Q: Which surface of the Mycetocola head-tail adaptor protein does this nanobody cover?

Target: MTRRVSETADWFRFVSGGEDPHGQPIGSFAPAAPLPVLAVEEMTSTQPRTPGHDRLIRTATVYVPADSELSVHDRVSLRGRTYAVESEPRSWWHPSMGPMGMVVDLRHVQG

Starting nanobody: DVQLQASGGGSVQAGGSLRLSCVASQNLDDETLLGWYRQVPGSQRERVALIYRGGPFSAGSVEGRFTISRDNAKNSIYLQMNNLKPEDSAVYYCRAHDDDDYWGQGTQVTVSS

Predicted complex (target, then binder):
Amino acid sequence: MTRRVSETADWFRFVSGGEDPHGQPIGSFAPAAPLPVLAVEEMTSTQPRTPGHDRLIRTATVYVPADSELSVHDRVSLRGRTYAVESEPRSWWHPSMGPMGMVVDLRHVQG
Amino acid sequence: DVQLQASGGGSVQAGGSLRLSCVASQNLDDETLLGWYRQVPGSQRERVALIYRGGPFSAGSVEGRFTISRDNAKNSIYLQMNNLKPEDSAVYYCRAHDDDDYWGQGTQVTVSS
């Protein structure tokens, strides 16, 4: 059964070129590709670091089709913001219908 | 608009179980993201479970122990929490999210070792 898509995001797949001397991935991002998104859940929070100084932390969770190929180094542009894929996407399952898709946690880049 | 009333918290020994309930003031369709979050003082709220289009999902930290479920006839979602650990102690909030974002008032869960 085809799941209804609520919006389309831009997916920027990371293309590895190796690592720098500090072990950081070297590479580039492929041109934007459409990423069907079934639902979006956004969250903004503050986390105090010092008295009177708060840091805004903006995250999002997107629910994407089961055949989506996002990975941890990828970027996603959604609702005017660019996010990094924060952790490995996880399968989300219905007890009787089987795989429903993937749950992907995103963290706003430069926020 | 939508009001969420959370209940079912309490004190329990490690290894015990609790069932949280959240009643919505009106019927919510399957396109509404429904979930449970928890918060320890001084930390950000953490998603522990959600249900969307009938498919449940639990965070890795509670996988296999917590199960979210939904009863449309009662406009309710539940969180069955088994094998509770002291680190599960927190205020638990239910959330309904679609174009708007609604939170319950929270219910305290305290797990003693």
């Amino acid at each position: 059964m085809t799941r209804r898509v609520s919006e389309t995001a831009d997916w920027f797949r990371f293309v590895s070129g190796g690592e720098d001397p500090h072990g950081q991935p070297i590479g580039s991002f492929a041109p934007a590709a459409p990423l069907p998104v079934l639902a979006v859940e956004e969250m903004t929070s503050t986390q105090p670091r010092t008295p009177g100084h708060d840091r805004l932390i903006r995250t999002a969770t997107v629910y994407v089709p089961a055949d989506s190929e996002l990975s941890v180094h990828d970027r996603v542009s959604l609702r005017g913001r660019t996010y990094a894929v924060e952790s490995e996407p996880r399968s989300w399952w219905h007890p009787s219908m089987g795989p429903m898709g993937m749950v992907v946690d995103l963290r706003h880049v430069q926020g | 608009d939508v009001q969420l009333q959370a209940s079912g918290g309490g004190s329990v020994q490690a290894g015990g179980s609790l069932r949280l309930s959240c009643v919505a003031s009106q019927n919510l369709d399957d396109e509404t993201l429904l979930g449970w979050y928890r918060q320890v003082p001084g930390s950000q709220r953490e998603r522990v479970a959600l249900i969307y289009r009938g498919g449940p999902f639990s965070a890795g930290s509670v996988e296999g122990r917590f199960t979210i479920s939904r009863d449309n006839a009662k406009n309710s979602i539940y969180l069955q929490m088994n094998n509770l650990k002291p680190e599960d102690s927190a205020v638990y909030y239910c959330r309904a999210h679609d174009d708007d974002d609604y939170w319950g008032q929270g219910t305290q869960v305290t797990v003693s070792s």

A: Mostly strands, around target L38 to S45, Y63 and R90 to W92, plus loop residues including R4. Numbering is sequential along each chain, not by an antibody scheme. All structures and binding effects here are computed, and none is measured.

Q: What does the first step, E31D+Y52L+S58Y, do to the binder?

A: It is expected to hurt. Binder E31 starts in a salt bridge with target R4, Y52 hydrogen-bonds to target L38's backbone and rests against A39 and W92, and S58's backbone bonds to target R90. The variant cannot be placed reliably, so no single mutation takes the blame.

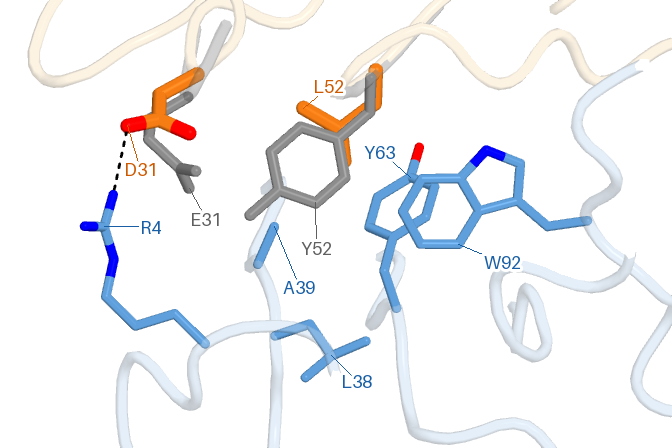
Y52L and E31D near target R4, L38 and W92, with old side chains gray, new ones orange and target residues blue. The close-ups each come from a single predicted structure, whose polar contacts are dashed; the text goes by what most predictions agree on, which may be fewer bonds.

Q: And Y52S+G54I?

A: This scores below the start, with no dependable pose. Serine removes the binder's ring at 52, while isoleucine adds bulk where glycine grazes target H94 and P95. Either could matter.

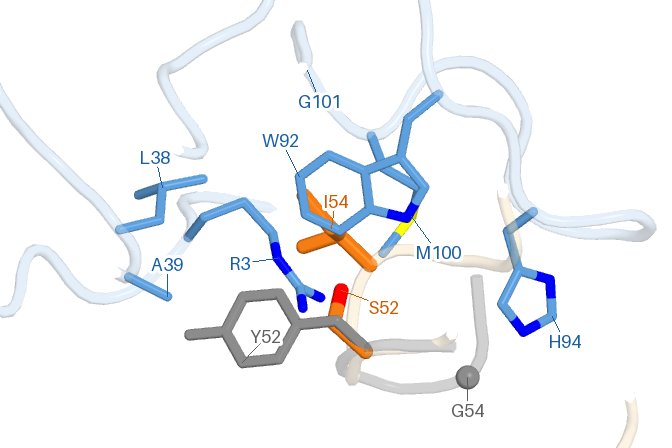
G54I and Y52S overlaid on the earlier pose, near target W92 and H94.

Q: What about Y52D+R53H+F57A?

A: It too is expected to hurt, and its placement is uncertain. The binder loses two aromatic rings, including F57's against target R90, W92 and V103, and the arginine that bonds to target R4's backbone.

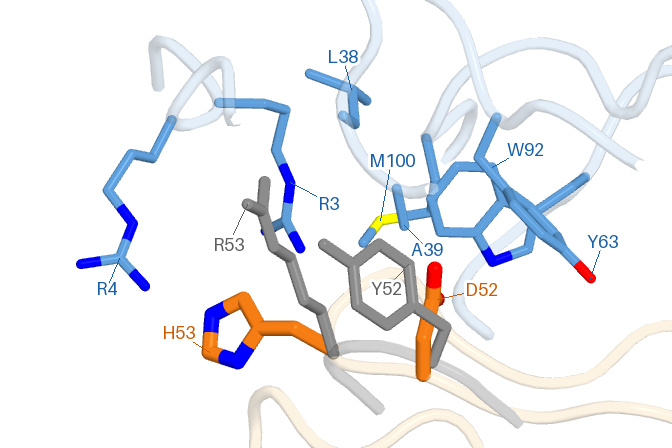
Y52D and R53H overlaid on the earlier pose, near target R3, R4 and W92.

Q: How does Y52F+A59D fare?

A: It scores above the start and becomes the current lead. Binder F52 gives up the hydrogen bond but nestles against target L38, A39, Y63 and W92, a largely nonpolar patch that plausibly suits a plain ring. Binder position 59 only brushes target R90, before and after.

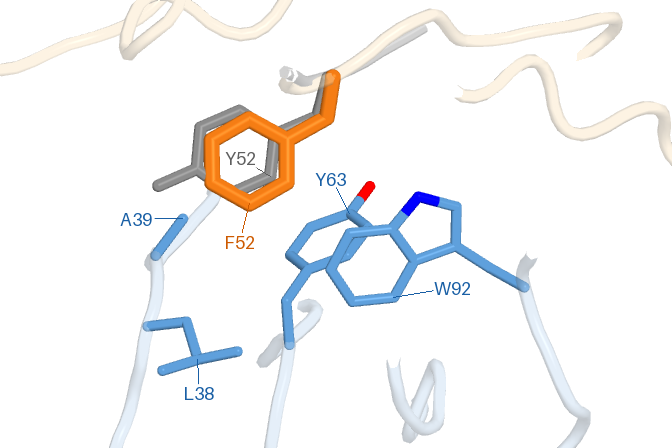
Y52F beside target L38, A39, Y63 and W92.

Q: What comes of L33M+L50Y?

A: The pair is expected to hurt badly. Both binder leucines lie against target Y63, with L33 also reaching A39 and E41. Longer or bulkier replacements may crowd this area, but there is no trustworthy pose to show it.

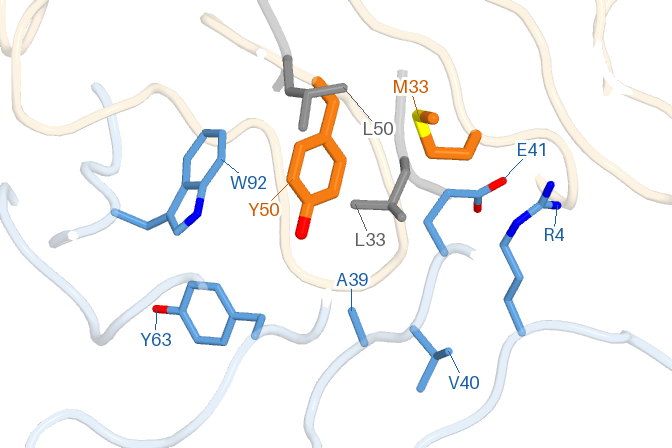
L33M and L50Y near target A39, E41 and Y63.

Q: And G55N alone?

A: It scores far below the current lead, without a reliable placement. Binder G55 skims target W92, W93 and H94. The CDR2 loop may need glycine's small size or backbone freedom here.

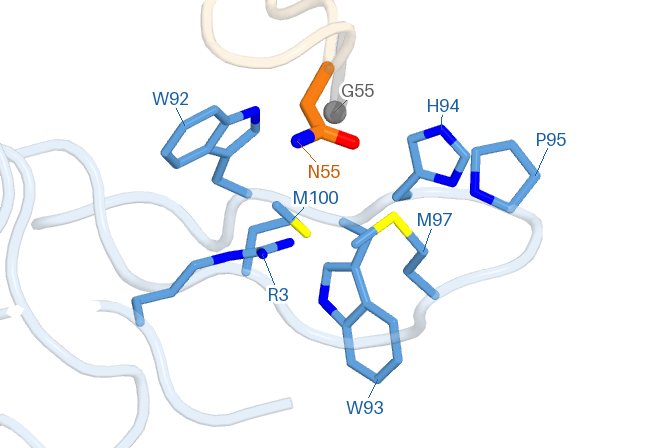
G55N near target W92, W93 and H94.

Q: What does R53S do?

A: It is expected to help and becomes the current lead. Like the arginine, binder S53 lies against target R4, but the pose moves. Binder R47 swaps its salt bridge from target D105 to E41, P56's backbone bonds to target W92, and L33 leaves target A39 and Y63. The gain may come from this rearrangement.

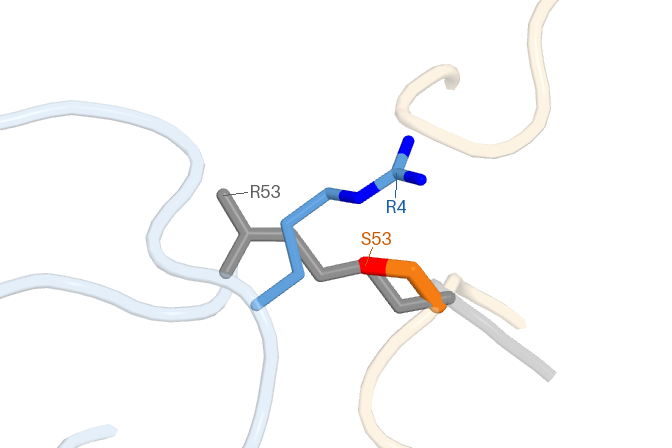
R53S beside target R4, with the old binder laid onto the new pose.

Q: How about L28F+F52Y+S53R?

A: That scores far below the current lead. Neither residue at binder 28 makes steady contact, Y52 regains its bond to target L38's backbone, and R53 lies against target W92 instead of R4. The shifted pose returns binder R47 to target D105. These contacts do not explain so large a drop.

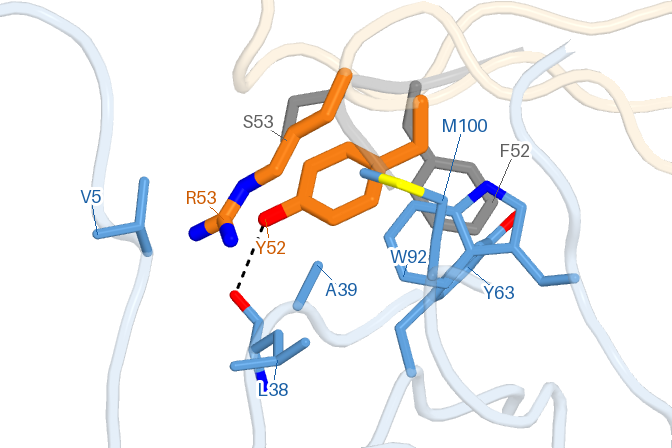
F52Y and S53R near target L38 and W92, with the old binder laid onto the new pose.

Q: And P56T?

A: The mutation is expected to hurt. Binder P56 bonds through its backbone to target W92 and touches target M97, whereas threonine pairs backbone to backbone with target W93. The pose shifts, binder R47 moves from target E41 to D105, and binder F57 leaves target Y63. Here the trade apparently does not pay.

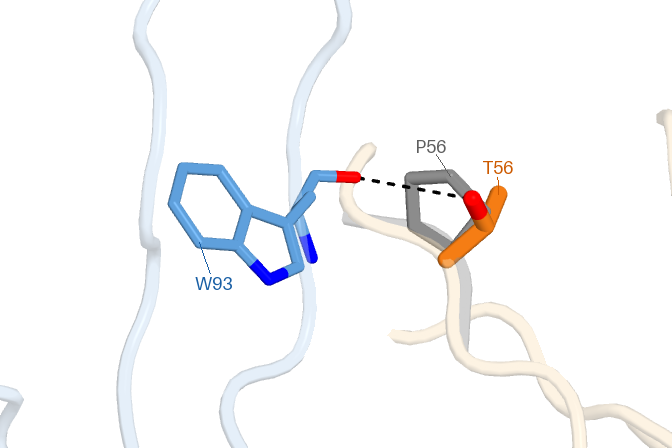
P56T beside target W93, with the old binder laid onto the new pose.

Q: What happens with D59A?

A: It scores about level with the current lead, which keeps D59. Neither side chain contacts the target steadily, though binder R47 gains a hydrogen bond to target T61. This suggests that Y52F supplied the earlier gain.

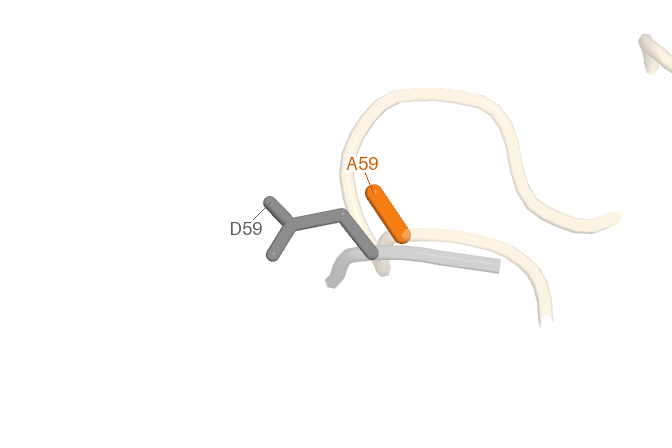
D59A, with no target residue close enough to draw.

Q: And F52Y by itself?

A: It is expected to hurt greatly. Binder F52's fit against target L38, A39, Y63 and W92 gives way to an uncertain pose. Only a hydroxyl is added, so this patch seems to prefer the ring without it, even though tyrosine can hydrogen-bond there.

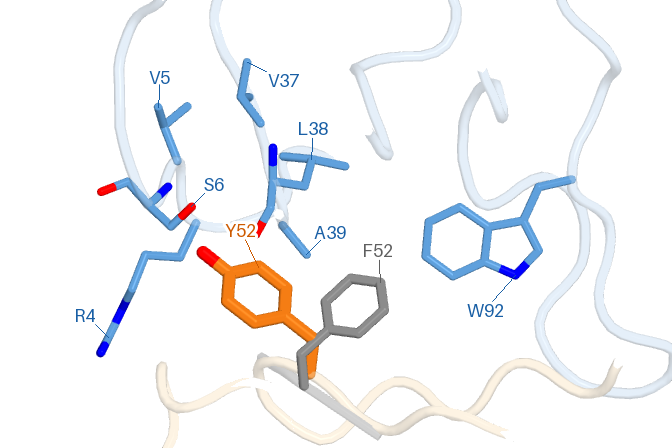
F52Y overlaid on the earlier pose, near target L38, A39 and W92.

Q: Where does L50I+G54A+H97D land?

A: It scores below the current lead. Binder I50 still meets target Y63, but A54 loses glycine's backbone bond to target R3. Binder H97 bonds to target E42's backbone and side chain, while D97 makes no lasting contact. The target's acidic E41 and E42 may repel aspartate, though its share of the loss is unclear.

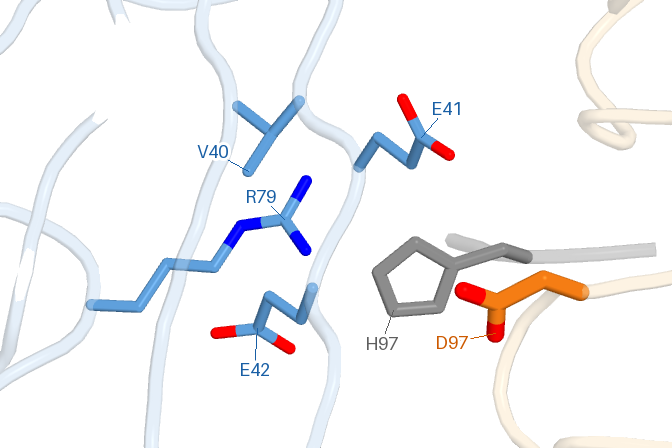
H97D near target V40, E41 and E42.

Q: What about D30Q+F52D?

A: This is expected to hurt severely, and no convincing pose emerges. Binder D30 only grazes target R4, so the likelier cause is replacing the well-packed binder F52 with a small, charged side chain.

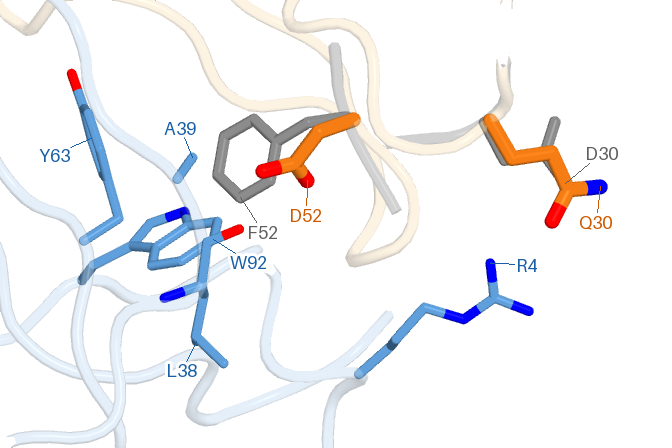
F52D and D30Q overlaid on the earlier pose, near target R4, Y63 and W92.

Q: And L33I+L50F+F52I?

A: The combination scores far below the current lead. In a shifted pose, binder I33 adds target A39 and Y63 to its contact with E41, and F50 reaches beyond target Y63 to W92 and V103. Binder I52 picks up target R3 but loses L38 and A39. Extra packing elsewhere may not make up for the missing ring at 52.

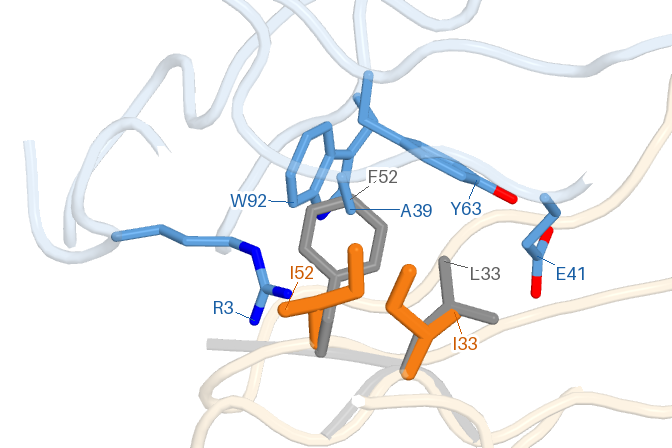
F52I and L33I near target A39, Y63 and W92, with the old binder laid onto the new pose.

Q: How does P56T+H97T do?

A: It is expected to hurt. Binder T56 again pairs with target W93's backbone, while T97 rests against target E41 without histidine's bonds to E42. The pose moves and binder F52 loses target Y63, which may add to the cost.

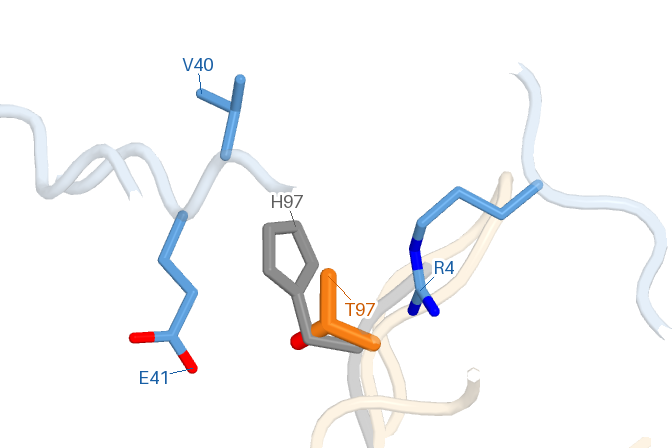
H97T near target V40 and E41, with the old binder laid onto the new pose.

Q: And S53R+P56T+H97T?

A: This scores above the current lead and replaces it. Binder R53 lies against target R3 and R4 and bonds to R4's backbone, despite the like charge nearby. Binder T56 pairs with target W93, and T97 only brushes target V40 and E41. As the pose shifts, binder R47 bridges to target D105, and F52 keeps its packing while adding a backbone bond to target W92.

Only S53R separates this from the previous step, so arginine is predicted to help alongside the threonines, although serine scores higher with binder P56 and H97. Its value apparently depends on how the loop sits.

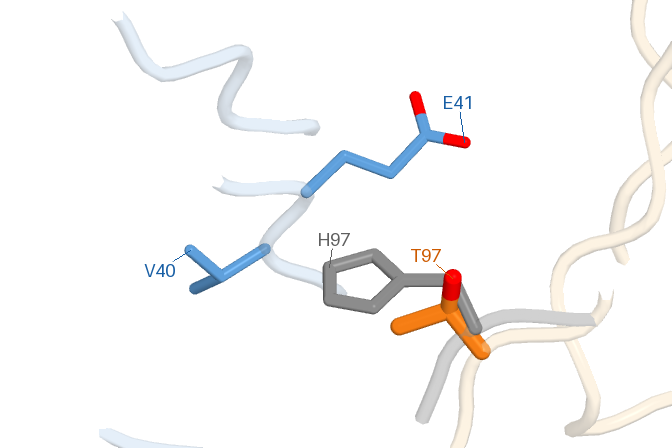
H97T near target V40 and E41, with the old binder laid onto the new pose.

Q: What does F52I+R53M do?

A: It is expected to hurt heavily, leaving no credible pose. The binder gives up both the ring against target L38, A39, Y63 and W92 and the arginine that bonds to target R4's backbone. Their effects cannot be separated.

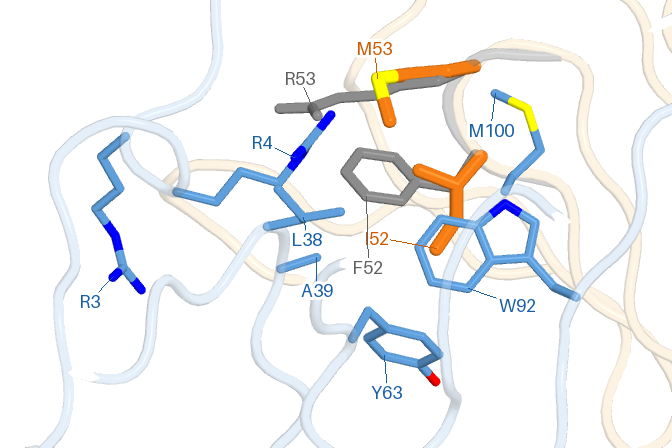
F52I and R53M near target R3, R4, Y63 and W92.

Q: Which design is best overall?

A: The one from the S53R+P56T+H97T step, which differs from the start by Y52F+P56T+A59D+H97T. It scores far above the start, and its predicted interface is moderately confident.

Final nanobody: DVQLQASGGGSVQAGGSLRLSCVASQNLDDETLLGWYRQVPGSQRERVALIFRGGTFSDGSVEGRFTISRDNAKNSIYLQMNNLKPEDSAVYYCRATDDDDYWGQGTQVTVSS

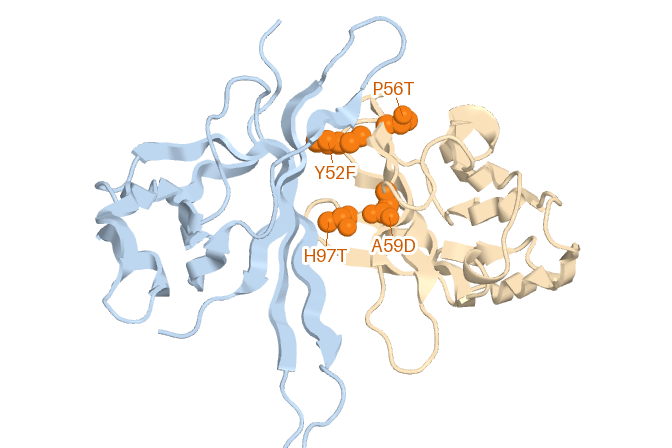
The final complex, with the target pale blue, the binder pale orange and side chains that differ from the start as orange spheres.

Q: What does this target want from a binder?

A: The predictions favor phenylalanine at binder 52 against target L38, A39, Y63 and W92. Around it, the best design keeps leucines at binder 33 and 50 on target Y63, and binder F57 on target R90, W92 and V103. Arginine at binder 53 is favored together with threonines at 56 and 97, letting CDR2 bond to the target backbone at R4 and W93.

The framework contributes too, though no step mutates it. Binder R47 and E63 form salt bridges with target D105 and R90, Y37 and Q44 hydrogen-bond to target E41 and S45, and W103 covers target M43. In CDR3, binder R95 meets target E41 and E42.

The predictions argue against tyrosine at binder 52 and asparagine in place of glycine at 55. Non-aromatic residues at 52, larger ones at 50 or 54 and aspartate at 97 also look unfavorable, though they appear only in combined mutations.